# Side-chain preferences of an antibody against a Rhodococcus colicin D immunity domain protein

The site poses a problem of mixed chemistry. On this colicin D immunity protein domain-containing protein from Rhodococcus, a largely helical surface places leucine, isoleucine and proline near arginine, lysine and glutamate. A binder must cover nonpolar carbon while leaving charged groups with partners or access to water.

Target sequence: MSAIGRAAEQALIFIPTIEAFVDGRNNADVFEKAYLRLVKRTPGILEREVSEIVNGLFGDVDAYVAEDRLRGDDDLDAGQLLTCATAALVKLRQLSRDG

Starting antibody Fv, heavy and light variable domains: VH: QVQLVQSGAEVKKPGASVKVSCKGSGYTFTASFLHWVRQAPGQRLEWIGEILFLLRITKYNQKFKGRVTLTVDISASTAYMELSSLRSEDTAVYYCARDDGLVGYYLDIWGQGTLVTVSS VL: DVVMTQSPLSLPVTPGEPASISCRSSQSLLDDLGDYDLNWYLQKPGQSPQLLIYGASNRDSGVPDRFSGSGSGTDFTLKISRVEAEDVGVYYCMQSLELPWTFGQGTKVEIK

Predicted structure:
């Protein structure tokens, strides 16, 4: 299987979790836990294109803080996390089509 | 409606191999893990292993090391478990079960089970 | 392997009465995301197991609210507030913190 085909398959692993948040079916707190669990269970051998998107969003999820009073200047609220997740979803969808 | 449908009962002699199939319907296999669990008569459930369906990545219970192989046929939406060098103590009902992978670490949908009888 | 110990192993009940099943693990089931990886299953006579409770206390979709799970660390409990005839079967706890995933011995609930 080509690197492009592997990347397309790998992108399909992450899309449903991100879609559920972007589409409003899951809130940010549900998405945070689901995403972190998915990343933990996914093999560490991802194609670079997938890995860059997944790790970028992992960093955004790690910066998300639900409560206003606990959120510092470098932290994300739910709306900012939604923006990050939407951007990641577009990129992953494109990778899944290239395969 | 999500279902896992397994192949029928098997009778085998010691030393033989068995391959049990598990066909999924009513859902996508994206991010899904398929697990195999067995239950010998009167015994507790015993985890055999898992496979990440789309990537074909496996993990096995060390107890079965070298005797079990998990595979998938993605186009057929089917997972397989092959157990070799069968012994009488391998007589059990074998289940496949889905782990969605999105919500937590648990088995939410189970196949109907496949009885494998190993007798001389 | 994480050892799971259930008690009682046999639980005869009268319909309408409560039931309680204990599950103890050989180590804490707290994962690095702050959840307890402890799940409860019911195997009705002649059927495959079905999920009741995941994450120690969350009911699976369609599970009646008479079922509840609780506990933390190494000690977990499944409660049935009012046992019905359809609740008979063998109840299993399962830990999913570490591979291999391991089950308790089972608790057979039956109508007396």
């Amino acid at each position: 299987m080509s690197a492009i085909g592997r990347a397309a398959e790998q992108a399909l692993i992450f899309i449903p979790t991100i879609e559920a948040f972007v589409d409003g079916r899951n809130n940010a707190d549900v998405f945070e836990k689901a995403y972190l669990r998915l990343v933990k269970r996914t093999p560490g051998i991802l194609e670079r294109e997938v890995s860059e998107i997944v790790n970028g969003l992992f960093g955004d999820v790690d910066a998300y803080v639900a409560e206003d009073r606990l959120r510092g200047d470098d932290d994300l609220d739910a709306g900012q996390l939604l923006t990050c997740a939407t951007a990641a979803l577009v990129k992953l969808r494109q990778l899944s089509r290239d395969g | 409606q999500v279902q896992l449908v397994q192949s029928g009962a098997e009778v085998k002699k010691p030393g033989a191999s068995v391959k049990v199939s598990c066909k999924g319907s009513g859902y996508t296999f994206t991010a899904s893990f398929l697990h195999w669990v067995r239950q010998a008569p009167g015994q507790r459930l015993e985890w055999i292993g898992e496979i990440l369906f789309l990537l074909r990545i496996t993990k096995y219970n060390q107890k079965f090391k070298g005797r079990v192989t998990l595979t998938v046929d993605i186009s057929a939406s089917t997972a397989y478990m092959e157990l070799s060098s069968l012994r009488s103590e391998d007589t059990a009902v074998y289940y496949c079960a889905r782990d969605d992978g999105l919500v937590g670490y648990y088995l939410d949908i189970w196949g109907q089970g496949t009885l494998v009888t190993v007798s001389s | 392997d994480v050892v799971m110990t259930q008690s009682p192993l046999s639980l005869p009940v009268t319909p309408g009465e409560p039931a309680s099943i204990s599950c103890r693990s050989s180590q804490s089931l707290l994962d690095d995301l702050g959840d307890y990886d402890l799940n409860w299953y019911l195997q009705k006579p002649g059927q495959s197991p079905q999920l009741l409770i995941y994450g120690a206390s969350n009911r699976d979709s369609g599970v009646p609210d008479r079922f509840s799970g609780s506990g933390s660390g190494t000690d977990f409990t499944l409660k049935i507030s009012r046992v019905e005839a359809e609740d008979v079967g063998v109840y299993y706890c399962m830990q999913s913190l570490e591979l291999p995933w391991t089950f308790g011995q089972g608790t057979k609930v039956e109508i007396k």

Every structure and binding outcome described here comes from computational prediction, with nothing measured. Numbering is sequential along each chain and follows no antibody scheme. Antibody residues are marked heavy or light, and all others belong to the target. Each step edits the reference, meaning the best design so far, and is compared with it.

## CDR-L1 and CDR-H3 at the basic patch

Step 1 changes light aspartate 32 to glutamate, which leaves predicted affinity about unchanged and is not kept. Both acids form a salt bridge with target Lys40. The longer glutamate also packs against that lysine, with no evident benefit.

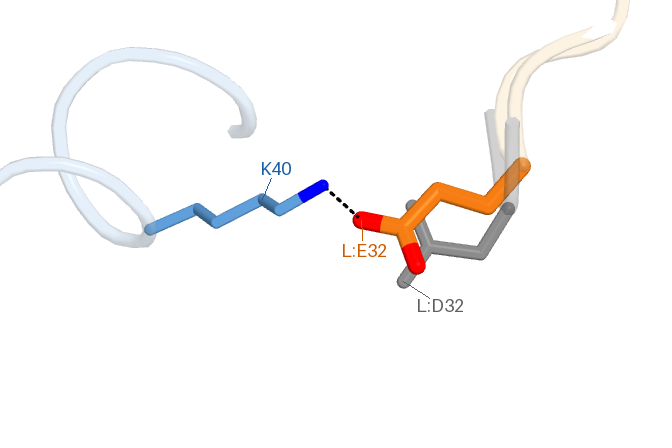
Light aspartate 32 (gray) to glutamate (orange), beside target Lys40 (blue). Throughout, dashed lines are the polar contacts of just the one model drawn; only those that persist from model to model count as bonds in the text.

Step 2, heavy glycine 101 to leucine, seems to help predicted binding and gives a new reference. Glycine only grazes target Arg41, whereas leucine rests against both Leu38 and Arg41. Nearby, heavy Leu52 gains contact with Ile13 and Pro43. The added nonpolar packing plausibly outweighs the losses, which include the salt bridge from heavy Glu50 to Arg41 and a backbone hydrogen bond from heavy Val103 to Arg37.

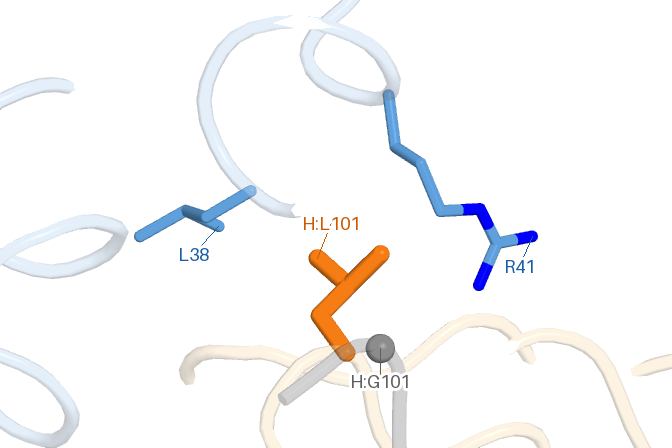
Heavy glycine 101 to leucine, with target Leu38 and Arg41.

## The heavy-chain loops and the interface rim

Step 3 combines heavy threonine 30 to leucine with heavy tyrosine 105 to leucine: modelled binding holds steady, and the reference stands. Heavy position 30 loses its faint contact with Leu12, Ile13 and Pro16, while heavy Leu105 lies against Arg37 and Arg41 as the tyrosine does. A neutral pair can mean either two harmless edits or two that cancel.

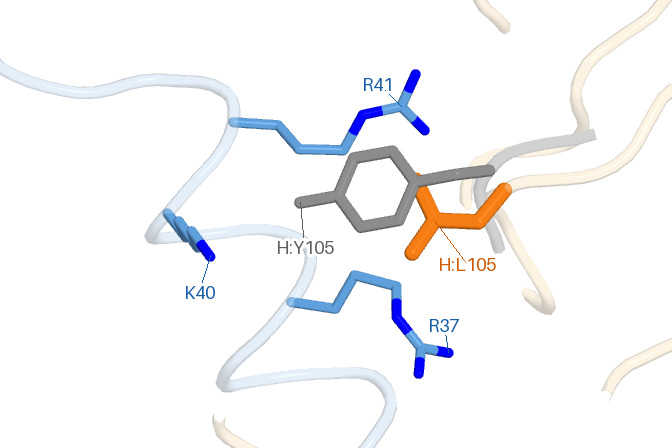
Heavy tyrosine 105 to leucine, with target Arg37, Lys40 and Arg41.

With heavy leucine 52 to valine and heavy glycine 104 to lysine in step 4, the binder is predicted to grip the target far worse, and both edits are dropped. In the reference, heavy Leu52 spans Ile13 and Pro43, and heavy Gly104 sits close to Arg37 and Arg41. The edited antibody cannot be placed reliably on the target, so its contacts are unknown. Shorter reach from valine, or a positive charge crowded beside arginines, could be responsible.

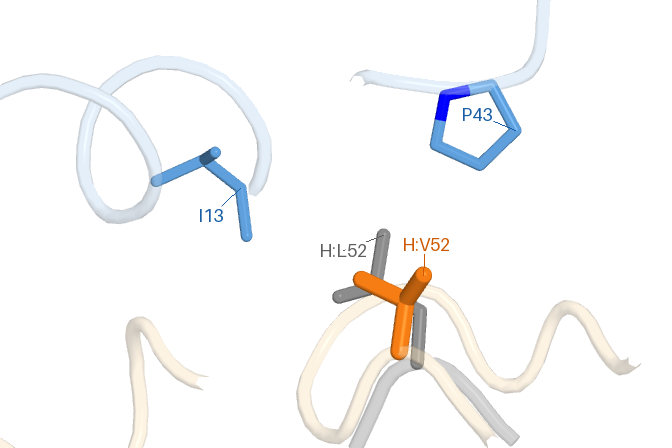
Heavy leucine 52 to valine, with target Ile13 and Pro43.

In step 5, heavy threonine 30 to tryptophan together with light aspartate 32 to tryptophan seems inconsequential for computed binding, and neither is kept. Heavy Trp30 merely brushes Ile13. Light Trp32 gives up the salt bridge to Lys40 and lies against Leu36 and Lys40, so packing may substitute for charge pairing here.

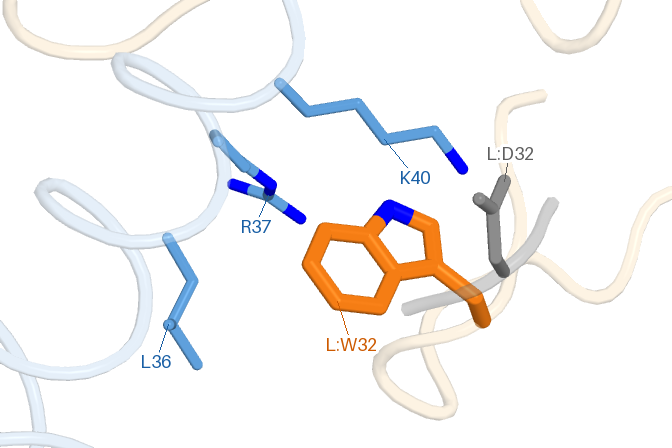
Light aspartate 32 to tryptophan, with target Leu36, Arg37 and Lys40.

The step 6 edit, heavy aspartate 100 to proline, compromises predicted affinity and is discarded. Neither residue holds a stable contact with the target, so the effect is probably indirect, perhaps through proline's restriction of the CDR-H3 backbone. Heavy Leu52 loses Pro43 and heavy Leu55 loses Glu9, although heavy Glu50 regains its bridge to Arg41.

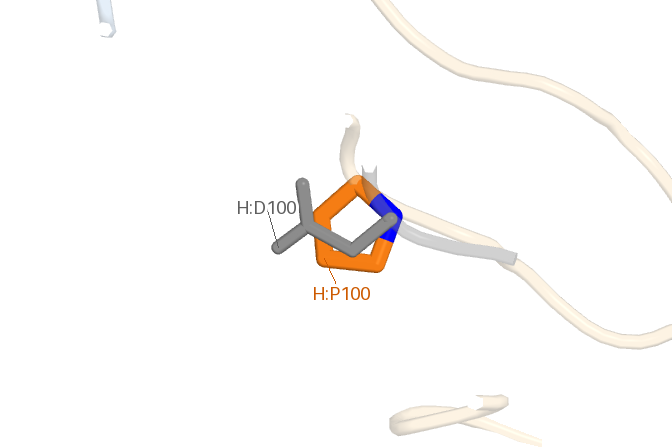
Heavy aspartate 100 to proline, with no target residue near enough to draw.

## CDR-L1 and the flank of CDR-H2

Step 7 changes light aspartate 35 to tryptophan, which keeps expected affinity about level and leaves the reference in place. Aspartate forms salt bridges with Lys33 and Arg37, whereas tryptophan simply packs against Arg37. The broad ring may make up for the lost charge pairs.

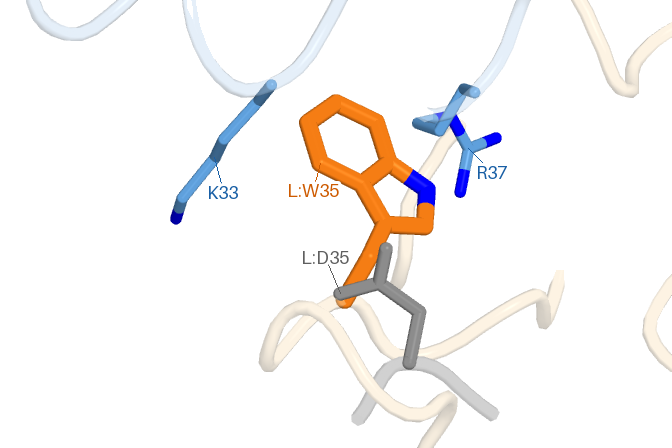
Light aspartate 35 to tryptophan, with target Lys33 and Arg37.

Step 8, heavy isoleucine 57 to serine with light leucine 33 to valine, appears to help modelled binding, and both edits enter the reference. Serine keeps only a trace of isoleucine's contact with Pro43, which heavy Leu55 now reaches, and heavy Glu50 again pairs with Arg41. Light Val33 retains Leu36 and Arg37 and adds target Lys33. This step alone cannot assign the gain to either edit.

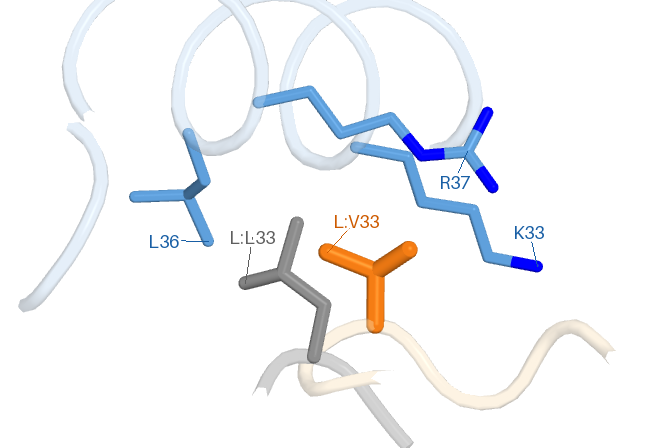
Light leucine 33 to valine, with target Lys33, Leu36 and Arg37.

## CDR-H1 and CDR-H3

Step 9 makes heavy threonine 30 to leucine on its own: predicted binding deteriorates against the reference, so threonine stays. Neither side chain engages the target consistently. A salt bridge from light Asp31 to Arg37 disappears, but the local contacts do not explain the result.

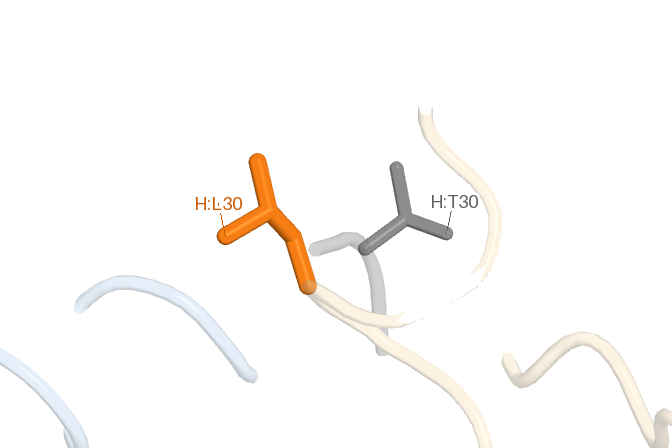
Heavy threonine 30 to leucine, with no target residue close enough to show.

With heavy tyrosine 105 to leucine alone in step 10, the binder is predicted to grip the target better and becomes the reference. Both side chains lie against Arg37 and Arg41, and the heavy Glu50 bridge is lost, so the contacts offer no clear cause. Leucine may fit the arginines' carbon stems more comfortably. Steps 9 and 10 suggest that the edits of step 3 cancel, although the background differs.

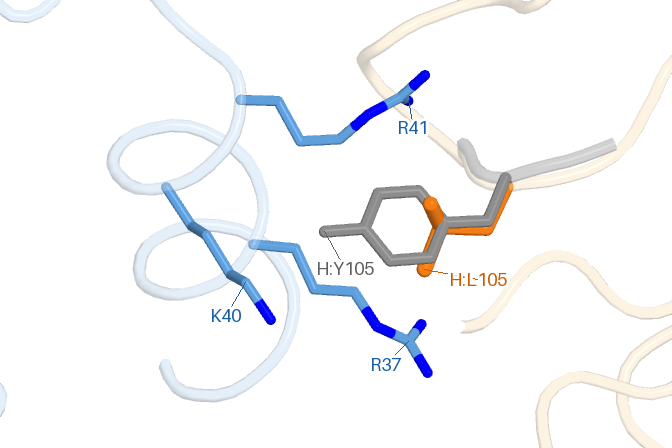
Heavy tyrosine 105 to leucine, beside target Arg37, Lys40 and Arg41.

In step 11, heavy phenylalanine 33 to glutamine plus heavy aspartate 99 to tyrosine seems strongly unfavorable to computed binding, and the pair is dropped. Glutamine replaces ring packing on Arg41 with a hydrogen bond, while tyrosine gives up the salt bridge and scarcely reaches that arginine. Heavy Leu52 and heavy Leu55 also lose contacts. Arg41 may need nonpolar cover, this particular countercharge, or both.

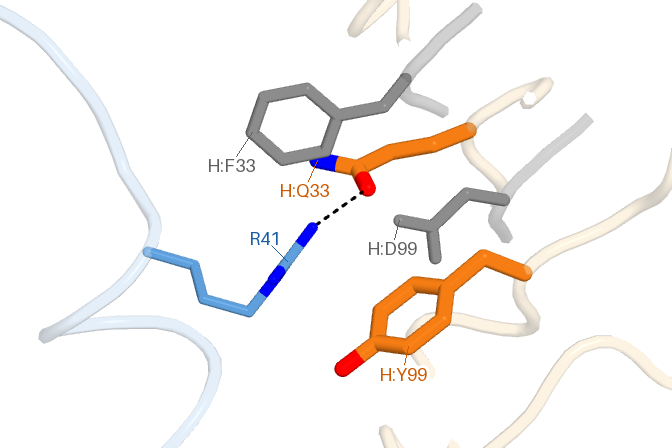
Heavy phenylalanine 33 to glutamine and heavy aspartate 99 to tyrosine, with target Arg41.

## CDR-H2 around target Ile13

Step 12 changes heavy leucine 52 to lysine, which sharply lowers predicted affinity and is not kept. Packing against Ile13 and Pro43 gives way to a hydrogen bond with the Arg41 backbone. That bond probably cannot repay the lost packing and the cost of placing a charge among nonpolar groups.

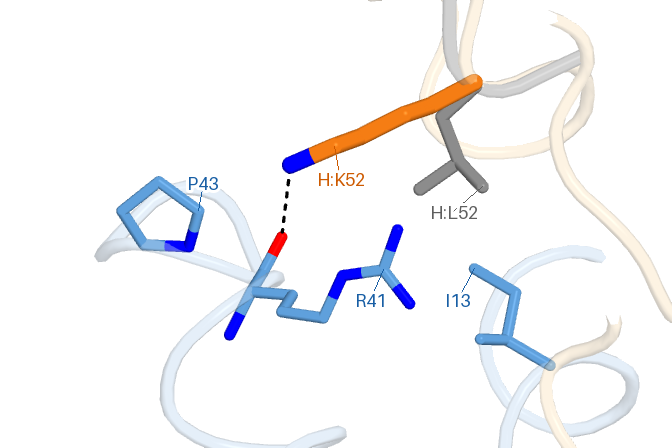
Heavy leucine 52 to lysine, with target Ile13, Arg41 and Pro43.

Step 13, heavy leucine 54 to glycine, appears to hurt modelled binding badly, so leucine remains. Leucine covers Glu9, Leu12 and Ile13, while glycine only skims that helix. Lost hydrophobic burial is the likely cause, and a more flexible loop may add to it.

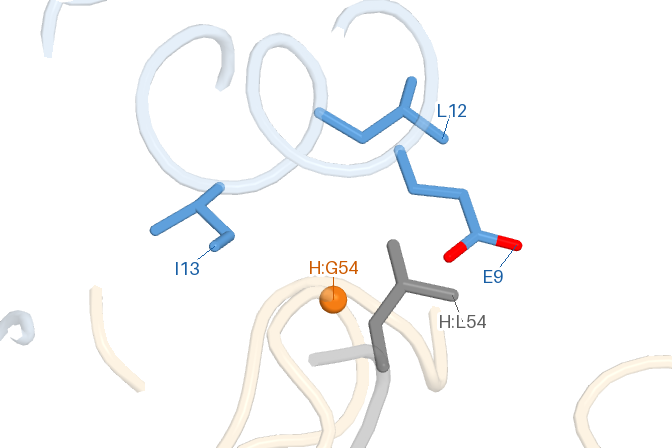
Heavy leucine 54 to glycine, with target Glu9, Leu12 and Ile13.

## CDR-L1 and CDR-H2 on their helices

Step 14 takes light tyrosine 36 to asparagine: computed binding holds steady, and the reference is unchanged. Neither residue makes a lasting target contact, which is consistent with this tolerance.

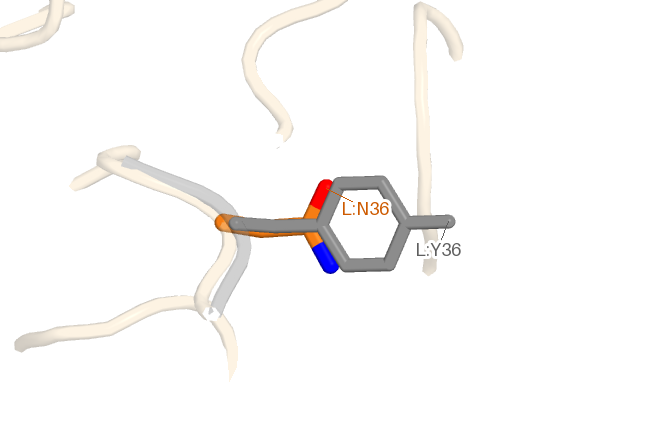
Light tyrosine 36 to asparagine, with no target residue within drawing range.

With heavy leucine 52 to isoleucine and light aspartate 35 to threonine in step 15, the predicted grip is far worse, and neither edit is kept. Isoleucine retains Pro43 but loses Ile13. Threonine trades the salt bridges to Lys33 and Arg37 for packing and a hydrogen bond with Arg37. The effects are not separated, but step 7 tolerates loss of this aspartate, whereas every design lacking heavy Leu52 fares much worse. That pattern hints that leucine's shape matters.

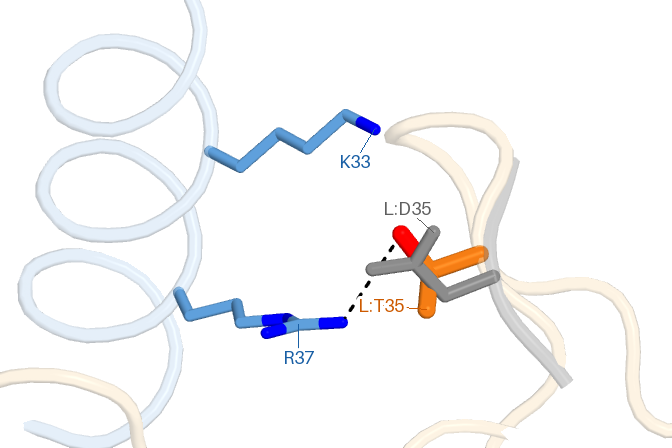
Light aspartate 35 to threonine, with target Lys33 and Arg37.

The step 16 pair, light valine 33 to isoleucine and light aspartate 35 to serine, compromises expected affinity and is set aside. Isoleucine touches the same residues as valine. Serine loses target Lys33 and offers Arg37 a hydrogen bond in place of a salt bridge. A small neutral residue may lack both aspartate's charge and tryptophan's compensating surface, though isoleucine could also contribute.

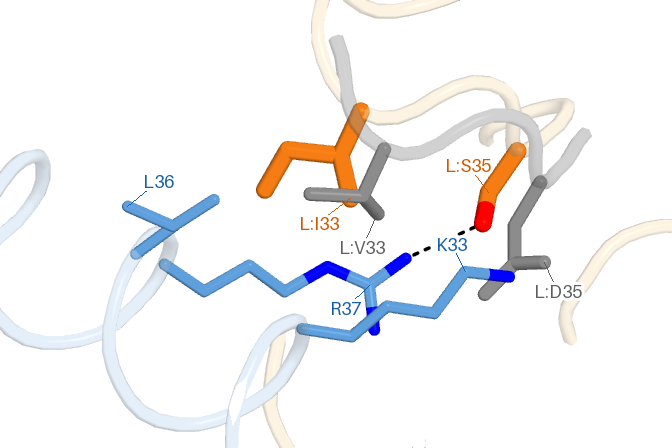
Light valine 33 to isoleucine and light aspartate 35 to serine, with target Lys33, Leu36 and Arg37.

In step 17, heavy leucine 54 to alanine seems highly unfavorable to predicted binding and is rejected. Alanine still meets Ile13 but no longer covers Glu9 or Leu12, and neighboring heavy-chain leucines lose contacts too. Since alanine and glycine both fare poorly, missing bulk is a likelier explanation than flexibility.

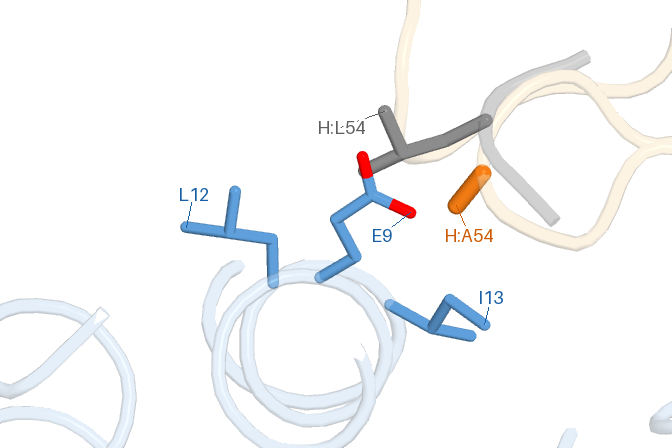
Heavy leucine 54 to alanine, with target Glu9, Leu12 and Ile13.

Step 18 returns light valine 33 to leucine, which leaves computed affinity about the same, so the reference keeps valine. Both contact target Lys33, Leu36 and Arg37, although light Asp37 loses its salt bridge to Arg37. This suggests that the step 8 gain owes more to heavy Ser57, which is never tested alone.

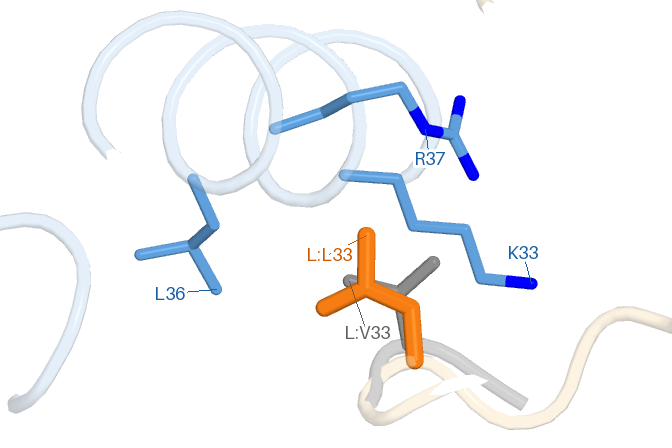
Light valine 33 to leucine, with target Lys33, Leu36 and Arg37.

## The whole interface

The best design is the reference set in step 10. It carries heavy isoleucine 57 to serine, heavy glycine 101 to leucine, heavy tyrosine 105 to leucine and light leucine 33 to valine. Its predicted binding is far better than that of the starting antibody, and its interface is modelled with confidence.

Final sequence: VH: QVQLVQSGAEVKKPGASVKVSCKGSGYTFTASFLHWVRQAPGQRLEWIGEILFLLRSTKYNQKFKGRVTLTVDISASTAYMELSSLRSEDTAVYYCARDDLLVGLYLDIWGQGTLVTVSS VL: DVVMTQSPLSLPVTPGEPASISCRSSQSLLDDVGDYDLNWYLQKPGQSPQLLIYGASNRDSGVPDRFSGSGSGTDFTLKISRVEAEDVGVYYCMQSLELPWTFGQGTKVEIK

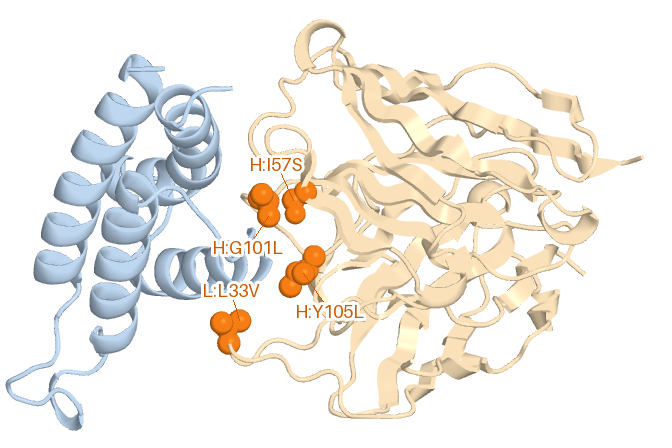
The final complex, with the target pale blue, the antibody pale orange and side chains that differ from the start as orange spheres.

The predictions favor leucines over the target's nonpolar patch: heavy Leu52 between Ile13 and Pro43, and heavy Leu54 across Glu9, Leu12 and Ile13. Heavy Leu55 extends this cover, heavy Arg56 pairs with Glu9, and heavy Leu102 meets Thr17, though these positions are not varied. Around Arg41, the models favor leucine at heavy positions 101 and 105, with heavy Phe33 and heavy Asp99 retained together for packing and countercharge.

On the light chain, the favored design sets aspartates at positions 31, 32, 35 and 37 against target Lys33, Arg37 and Lys40, with valine or leucine at light position 33. Individual salt bridges here appear replaceable when a large side chain supplies packing, but that exchange brings no predicted gain.

The predictions argue against shrinking heavy Leu54, putting lysine at heavy position 52, proline at heavy position 100 or leucine at heavy position 30. On the weaker evidence of paired edits, they also disfavor valine or isoleucine at heavy position 52, lysine at heavy position 104, and small neutral side chains at light position 35.